Q: The target is a MarR family winged helix-turn-helix transcriptional regulator from Liquorilactobacillus: MSVYTTNRYFHQLYAWILQADGLTYLQYMVLLNVERQPNCSLADICQTLGLDNNTLTPVTQKLLQKEWLIKERSTADRRRWILKLTPMAVERFGKLRGQVEKLQTRLIGNSTSEFEHILRQSHALNQRLEEVLQQGELDGKSEN

The starting binder is an 83-residue minibinder: SEEEKKEIVFYAFLIYFIGYVLAQKNVKDPKEKEKKKKKIAKYFLKIVKKLFPKIAKKLKKVFDKDVDLFFDYLIFFMFKFFQ

This is the structural model for those sequences.
Amino acid sequence: MSVYTTNRYFHQLYAWILQADGLTYLQYMVLLNVERQPNCSLADICQTLGLDNNTLTPVTQKLLQKEWLIKERSTADRRRWILKLTPMAVERFGKLRGQVEKLQTRLIGNSTSEFEHILRQSHALNQRLEEVLQQGELDGKSEN
Amino acid sequence: SEEEKKEIVFYAFLIYFIGYVLAQKNVKDPKEKEKKKKKIAKYFLKIVKKLFPKIAKKLKKVFDKDVDLFFDYLIFFMFKFFQ
């Protein structure tokens, strides 16, 4: 199975969990930013997600319309609008985060020793690959 | 090739994903849990920095804000990275 296919399956599994609340993954990321970063603005979320205002404005408007978010004027800078979760959203997002955690646990299973072994072997291989890449880079520079 | 670099980053991400979930599940002390999550994230960022240094700079900004936000952000980033 290619890395491309595995990555698509990760996205589809999360989308499936989010469907119960009518959320897209990007909407989920906006809510998570608001929950984790108190007093953030849309501009702050744009910077964090690396997306422009034209992309995130409609996403945020939909969340406001669905009453997941409210807008308030910042007390620290009254020219700024900040985003907050509604009380309903705090409760529903908490349940959603619980479902995401259950998915993550199911993906790695209950046998932690096998995954810990894989992690150790993968870290050792990655260290050796890093050494080879550094040596190859030095040889490439000498060719110039 | 760039495709090979993307594959290495994705495998490093899978290792990071497993390590993060194991830390969340198995480490009870909040301070040790945070420390372990940061350690495995830094290892992942080291690999990305070697292969895609401009991308690593962007990812580090999210990591510096919140290691748990970084985890969910990285899942989002991987969806976009392979599109």

Where do they meet?

A: Binder helices 1 and 4 supply most of the contacts. Helix 1 lies against target residues including V3, F10, I108 and F115. Helix 4 covers the target's Y14, Y25, M29 and L32, while helix 2 reaches its N126 and L133. All structures and outcomes here come from a computer model, and none is a laboratory measurement.

Q: Briefly, what does K to A at binder position 25 do to predicted binding?

A: Essentially nothing. This helix 1 lysine only grazes target T105, G109, N110 and T112, and alanine makes no lasting contact, so there seems to be little to lose. The starting design remains the current lead.

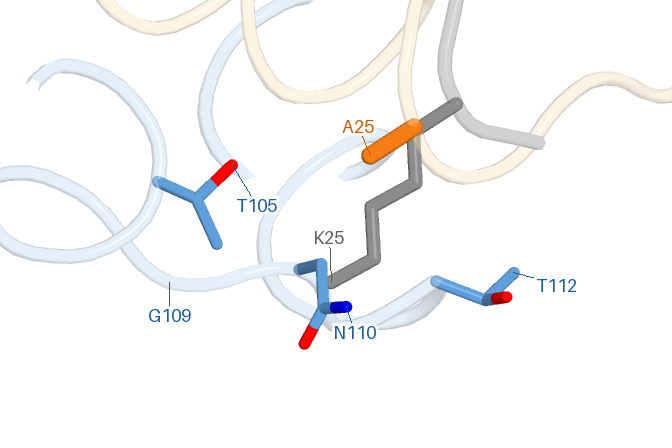
K to A at position 25 near target T105, G109, N110 and T112, with the old side chain gray, the new one orange and target residues blue. Dashes in these pictures mark polar contacts in a single prediction; the text counts only contacts that most of the models share.

Q: How should a candidate with L to A at position 51 rank against the current lead?

A: Level with it in predicted binding, so the edit is dropped. The helix 2 leucine rests against target L133, which alanine hardly reaches. Binder I8 picks up contact with L133, which may compensate.

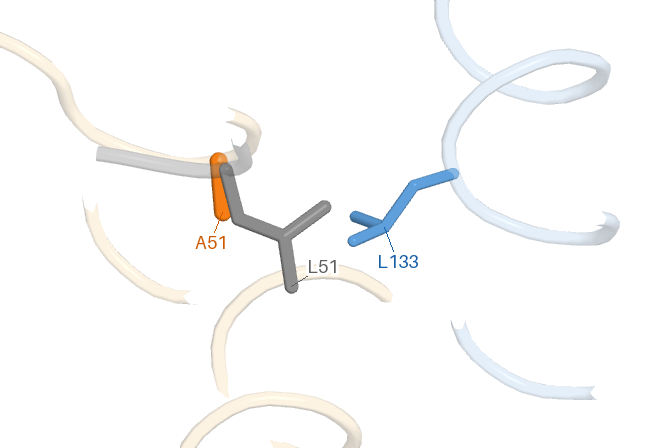
L to A at position 51, with target L133.

Q: What happens if we combine F to L at position 10, L to Q at position 69 and I to M at position 75?

A: Predicted binding gets far weaker, and the model cannot place the binder reliably. In the current lead, binder F10 meets target V3, T6 and N7, binder L69 meets target L32, and binder I75 meets target Y14 and Y25. Disturbing three nonpolar contacts at once may be too much, but no single edit can be blamed.

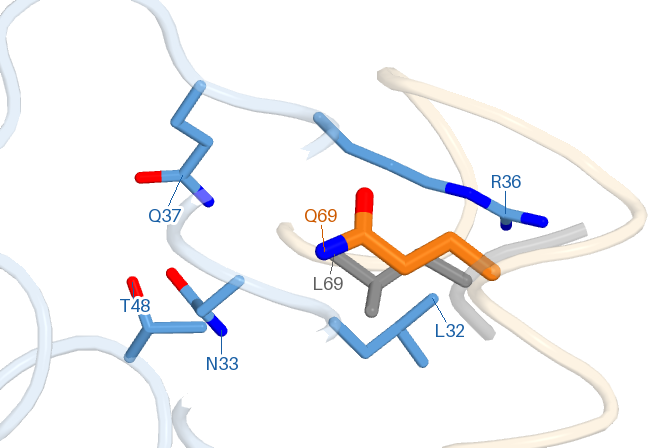
L to Q at position 69, with target L32, N33, R36, Q37 and T48.

Q: Does Y to K at position 43 give better affinity than the current lead has?

A: No, poorer predicted affinity. The helix 2 tyrosine brushes target H123 and N126, whereas lysine holds no contact. Binder F17 also loses target L107, and binder F71 loses target Q104. A positive charge may suit this spot poorly, or the binder may shift as a whole.

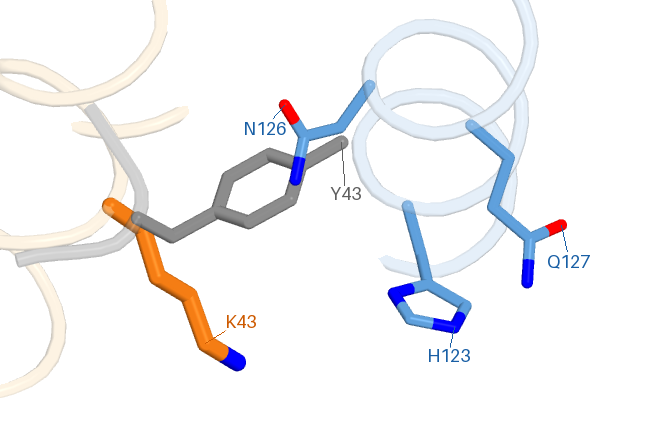
Y to K at position 43, with target H123, N126 and Q127.

Q: Where does a candidate land with F to L at position 10, D to N at position 68 and Y to M at position 73?

A: Below the current lead in predicted binding. The leucine still reaches target V3 and N7, and the methionine keeps target M29 and L49. Neutral asparagine gives up the salt bridge to target R36, and binder D72 loses its own to target R97. Those lost charge pairs could explain the drop, though the edits are not separated.

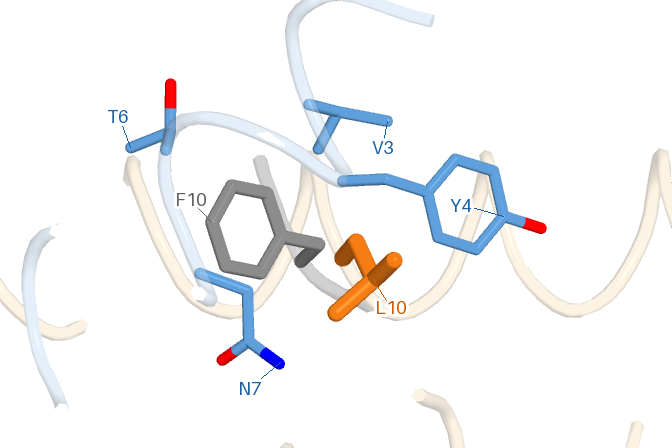
F to L at position 10, with target V3, Y4, T6 and N7.

Q: Briefly, G to M at position 19 and binding?

A: It impairs predicted binding. Both residues only skim target L119, so the added bulk in helix 1 earns little. Contacts shift elsewhere, with target T48, Q104 and L107 each losing a partner, perhaps because methionine crowds the binder's helices.

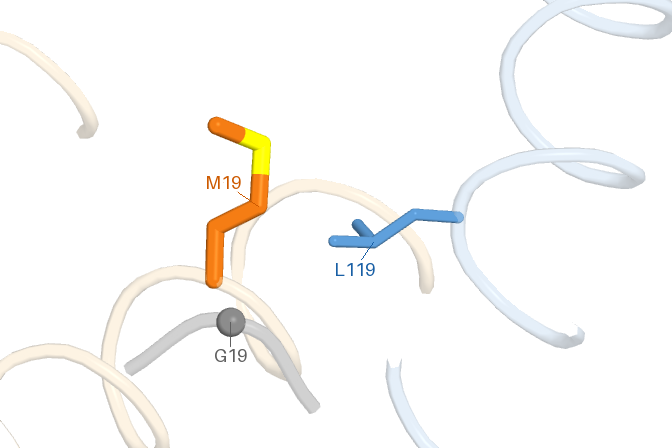
G to M at position 19, with target L119.

Q: How should we rank I to M at position 18, K to R at position 50 and F to L at position 79 together?

A: Below the current lead, by prediction. The methionine keeps target F115 and adds I108, and the leucine still meets target H11. The arginine loses lysine's contact with target L133, and binder F17 and F71 again lose target L107 and Q104. Which edit is responsible stays open.

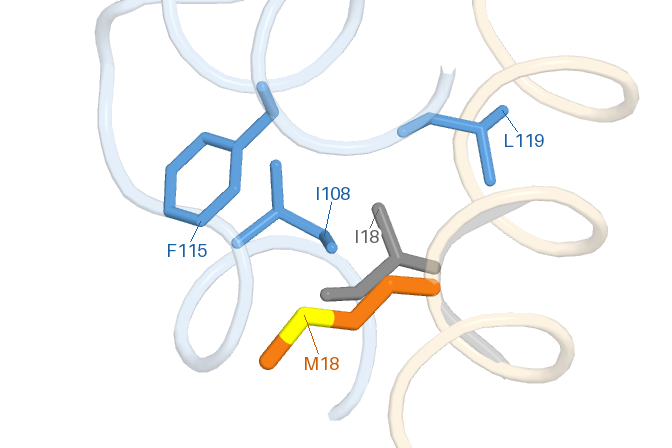
I to M at position 18, with target I108, F115 and L119.

Q: What happens to binding with D to P at position 72?

A: It is predicted to improve, and this candidate becomes the current lead. The helix 4 aspartate has a backbone hydrogen bond to target Y25, touches L32 and pairs with R97. Proline gives up the salt bridge, keeps the other two contacts and adds target M29. A compact nonpolar ring probably suits this greasy patch better than a charge does.

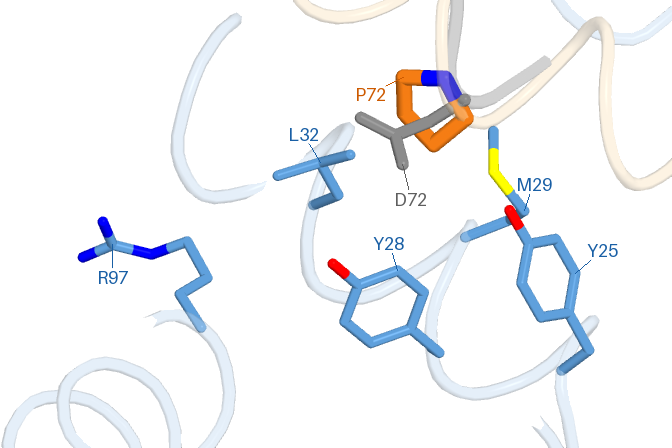
D to P at position 72, with target Y25, Y28, M29, L32 and R97.

Q: Does Y to N at position 11 raise affinity?

A: No, predicted affinity is about equal, and tyrosine stays. Its helix 1 ring touches target V3, while asparagine has no consistent partner. That contact appears dispensable.

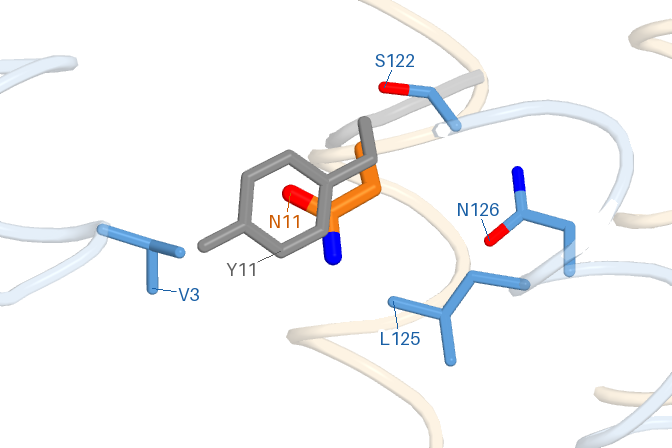
Y to N at position 11, with target V3, S122, L125 and N126.

Q: Where does P to K at position 72 land?

A: Far below the current lead in predicted binding. Proline sits against target Y25, M29 and L32, but with lysine the model finds no dependable arrangement. Since the shorter aspartate is tolerated, length or positive charge is the likely problem, especially with target R97 nearby.

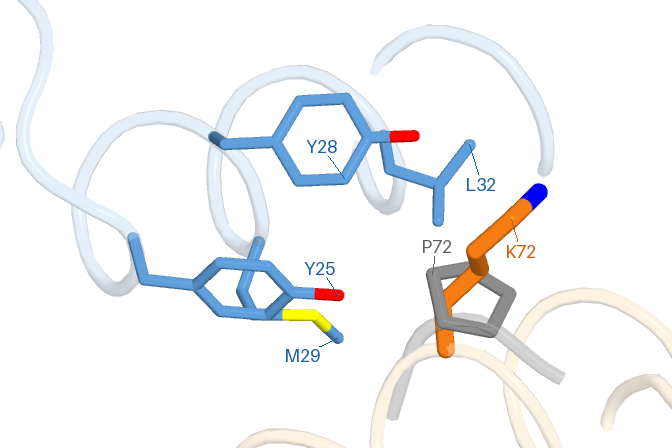
P to K at position 72, with target Y25, Y28, M29 and L32.

Q: Briefly, F to Y at position 10?

A: It improves predicted binding and joins P72 in the current lead. Both rings contact target V3, T6 and N7. Farther off, target F115 trades binder I18 and L22 for A23 and K36. A hydroxyl may suit the polar T6 and N7, but the local contacts do not explain the gain.

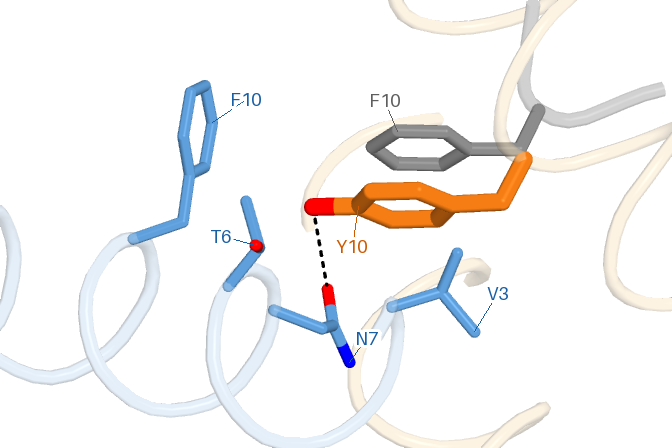
F to Y at position 10, with target V3, T6, N7 and F10.

Q: How should K to L at position 5 rank?

A: Below the current lead in predicted binding. This lysine, early in helix 1, forms a salt bridge with target D139, and leucine finds no replacement partner. Binder K39 and I40 also lose target L119 and F115. The charge may help seat the binder.

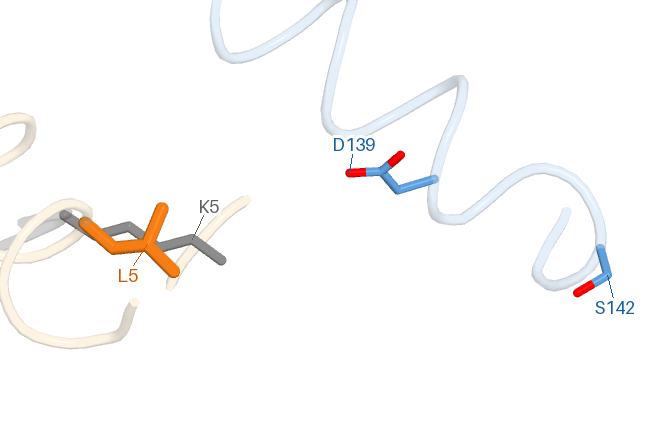
K to L at position 5, with target D139 and S142.

Q: What happens if we go with D to Q at position 66?

A: Predicted binding gets weaker. The aspartate, in the loop before helix 4, forms a salt bridge with target R36, which neutral glutamine scarcely contacts. This single edit suggests that the negative charge matters here.

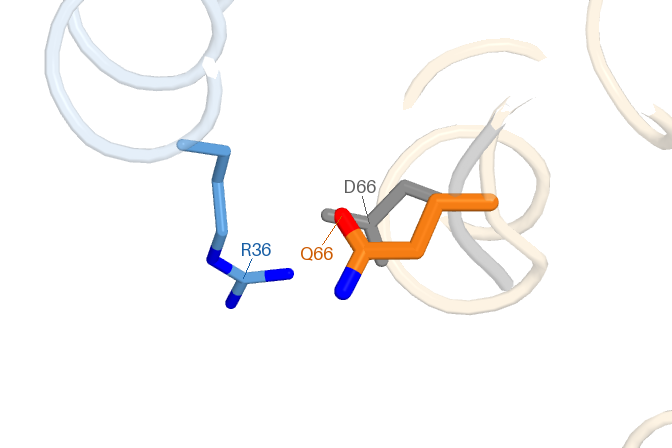
D to Q at position 66, with target R36.

Q: Does I to V at position 75 give better affinity?

A: No, about equal predicted affinity, so isoleucine stays. Both helix 4 side chains nestle against target F10, Y14 and Y25. This aromatic cluster apparently accepts a branched residue one carbon smaller.

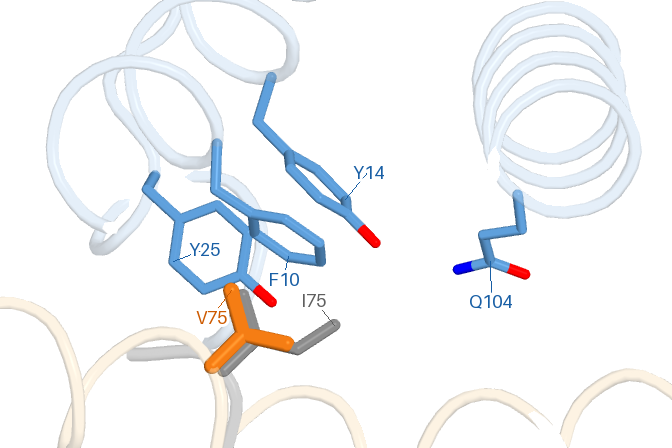
I to V at position 75, with target F10, Y14, Y25 and Q104.

Q: Where do we land with I to V at position 18, D to E at position 68 and Y to F at position 73?

A: On par in predicted binding, and none is kept. Valine retains target I108 and exchanges I118 for F115. Phenylalanine holds target M29 and L49 without the hydroxyl. Glutamate still touches target R36 but loses the salt bridge. These conservative edits seem tolerated together, though their effects could cancel.

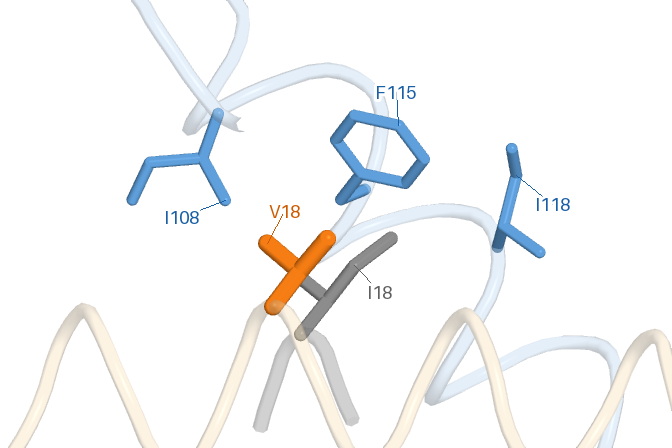
I to V at position 18, with target I108, F115 and I118.

Q: Briefly, K to D at position 25, E to L at position 34 and Y to E at position 43?

A: They improve predicted binding, and all three enter the current lead. Aspartate hydrogen bonds to target T105, which the lysine by now simply rests against. Position 34, in helix 2, has no regular partner either way. Glutamate gives up target L119, keeps S122, H123 and a backbone hydrogen bond to N126, and adds another hydrogen bond to N126. The new polar contacts plausibly help, but no edit can take the credit alone.

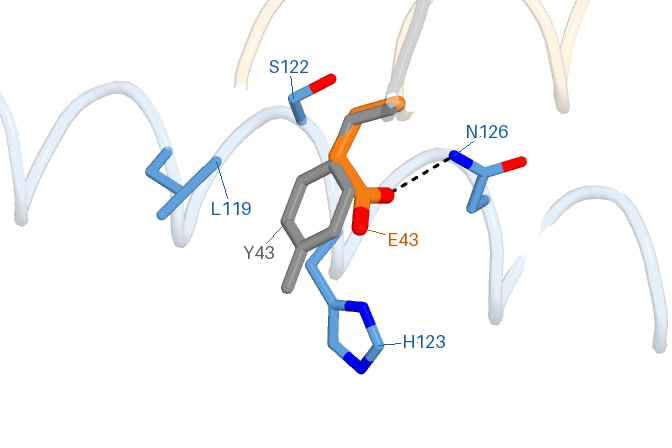
Y to E at position 43, with target L119, S122, H123 and N126.

Q: How should F to K at position 77 rank?

A: Far below the current lead in predicted binding. Neither residue maintains contact with the target, so direct contacts cannot explain it. The phenylalanine may support helix 4 within the binder's core, where a charge would be disruptive. Several distant contacts change, including the loss of binder F17 against target L107.

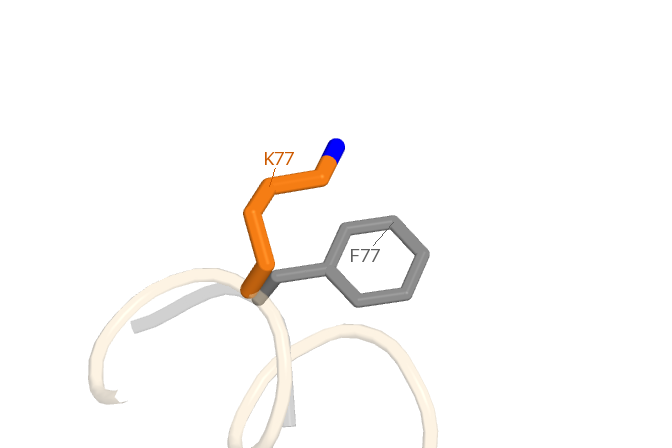
F to K at position 77, with no target residue close enough to be drawn.

Q: What happens with K to L at position 36?

A: Predicted binding is roughly unchanged, and lysine stays. Both helix 2 residues lean on target F115, suggesting that lysine's hydrocarbon stem does the work there.

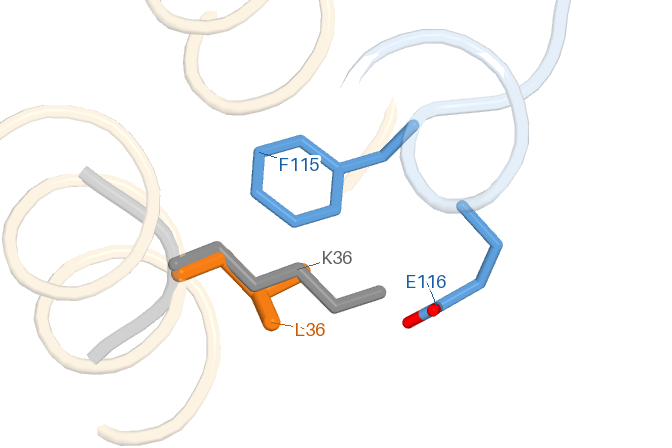
K to L at position 36, with target F115 and E116.

Q: Which design is best overall?

A: The one carrying Y10, D25, L34, E43 and P72. Its predicted binding is far better than the start's, and the model is confident of its interface: SEEEKKEIVYYAFLIYFIGYVLAQDNVKDPKEKLKKKKKIAKEFLKIVKKLFPKIAKKLKKVFDKDVDLFFPYLIFFMFKFFQ

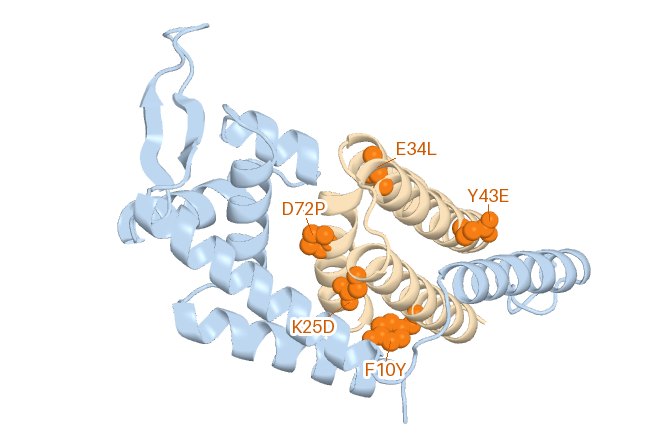
The whole final complex, with the target pale blue, the binder pale orange and the side chains that differ from the start as orange spheres.

Q: What does this target want from a binder?

A: The predictions favor a broad nonpolar surface with selected polar partners. On helix 4, that means compact proline at binder position 72 by target Y25 and L32, and isoleucine or valine at 75 by target Y14 and Y25. Binder F76, F79 and F82 extend this surface, though none is tested alone. On helix 1, tyrosine is preferred at 10, where it hydrogen bonds to target N7 in the final model, while binder F17, I18, V21 and L22 surround target I108.

They also favor aspartate at binder position 66 for target R36, and keeping lysine at 5. Binder D25 and E43 offer hydrogen bonds to target T105 and N126, although their support comes only as a group with L34. Binder positions 11, 36 and 51 look more forgiving. The modelled results argue against lysine at 43, 72 or 77, methionine at 19, and assuming that a residue away from the target is free to change.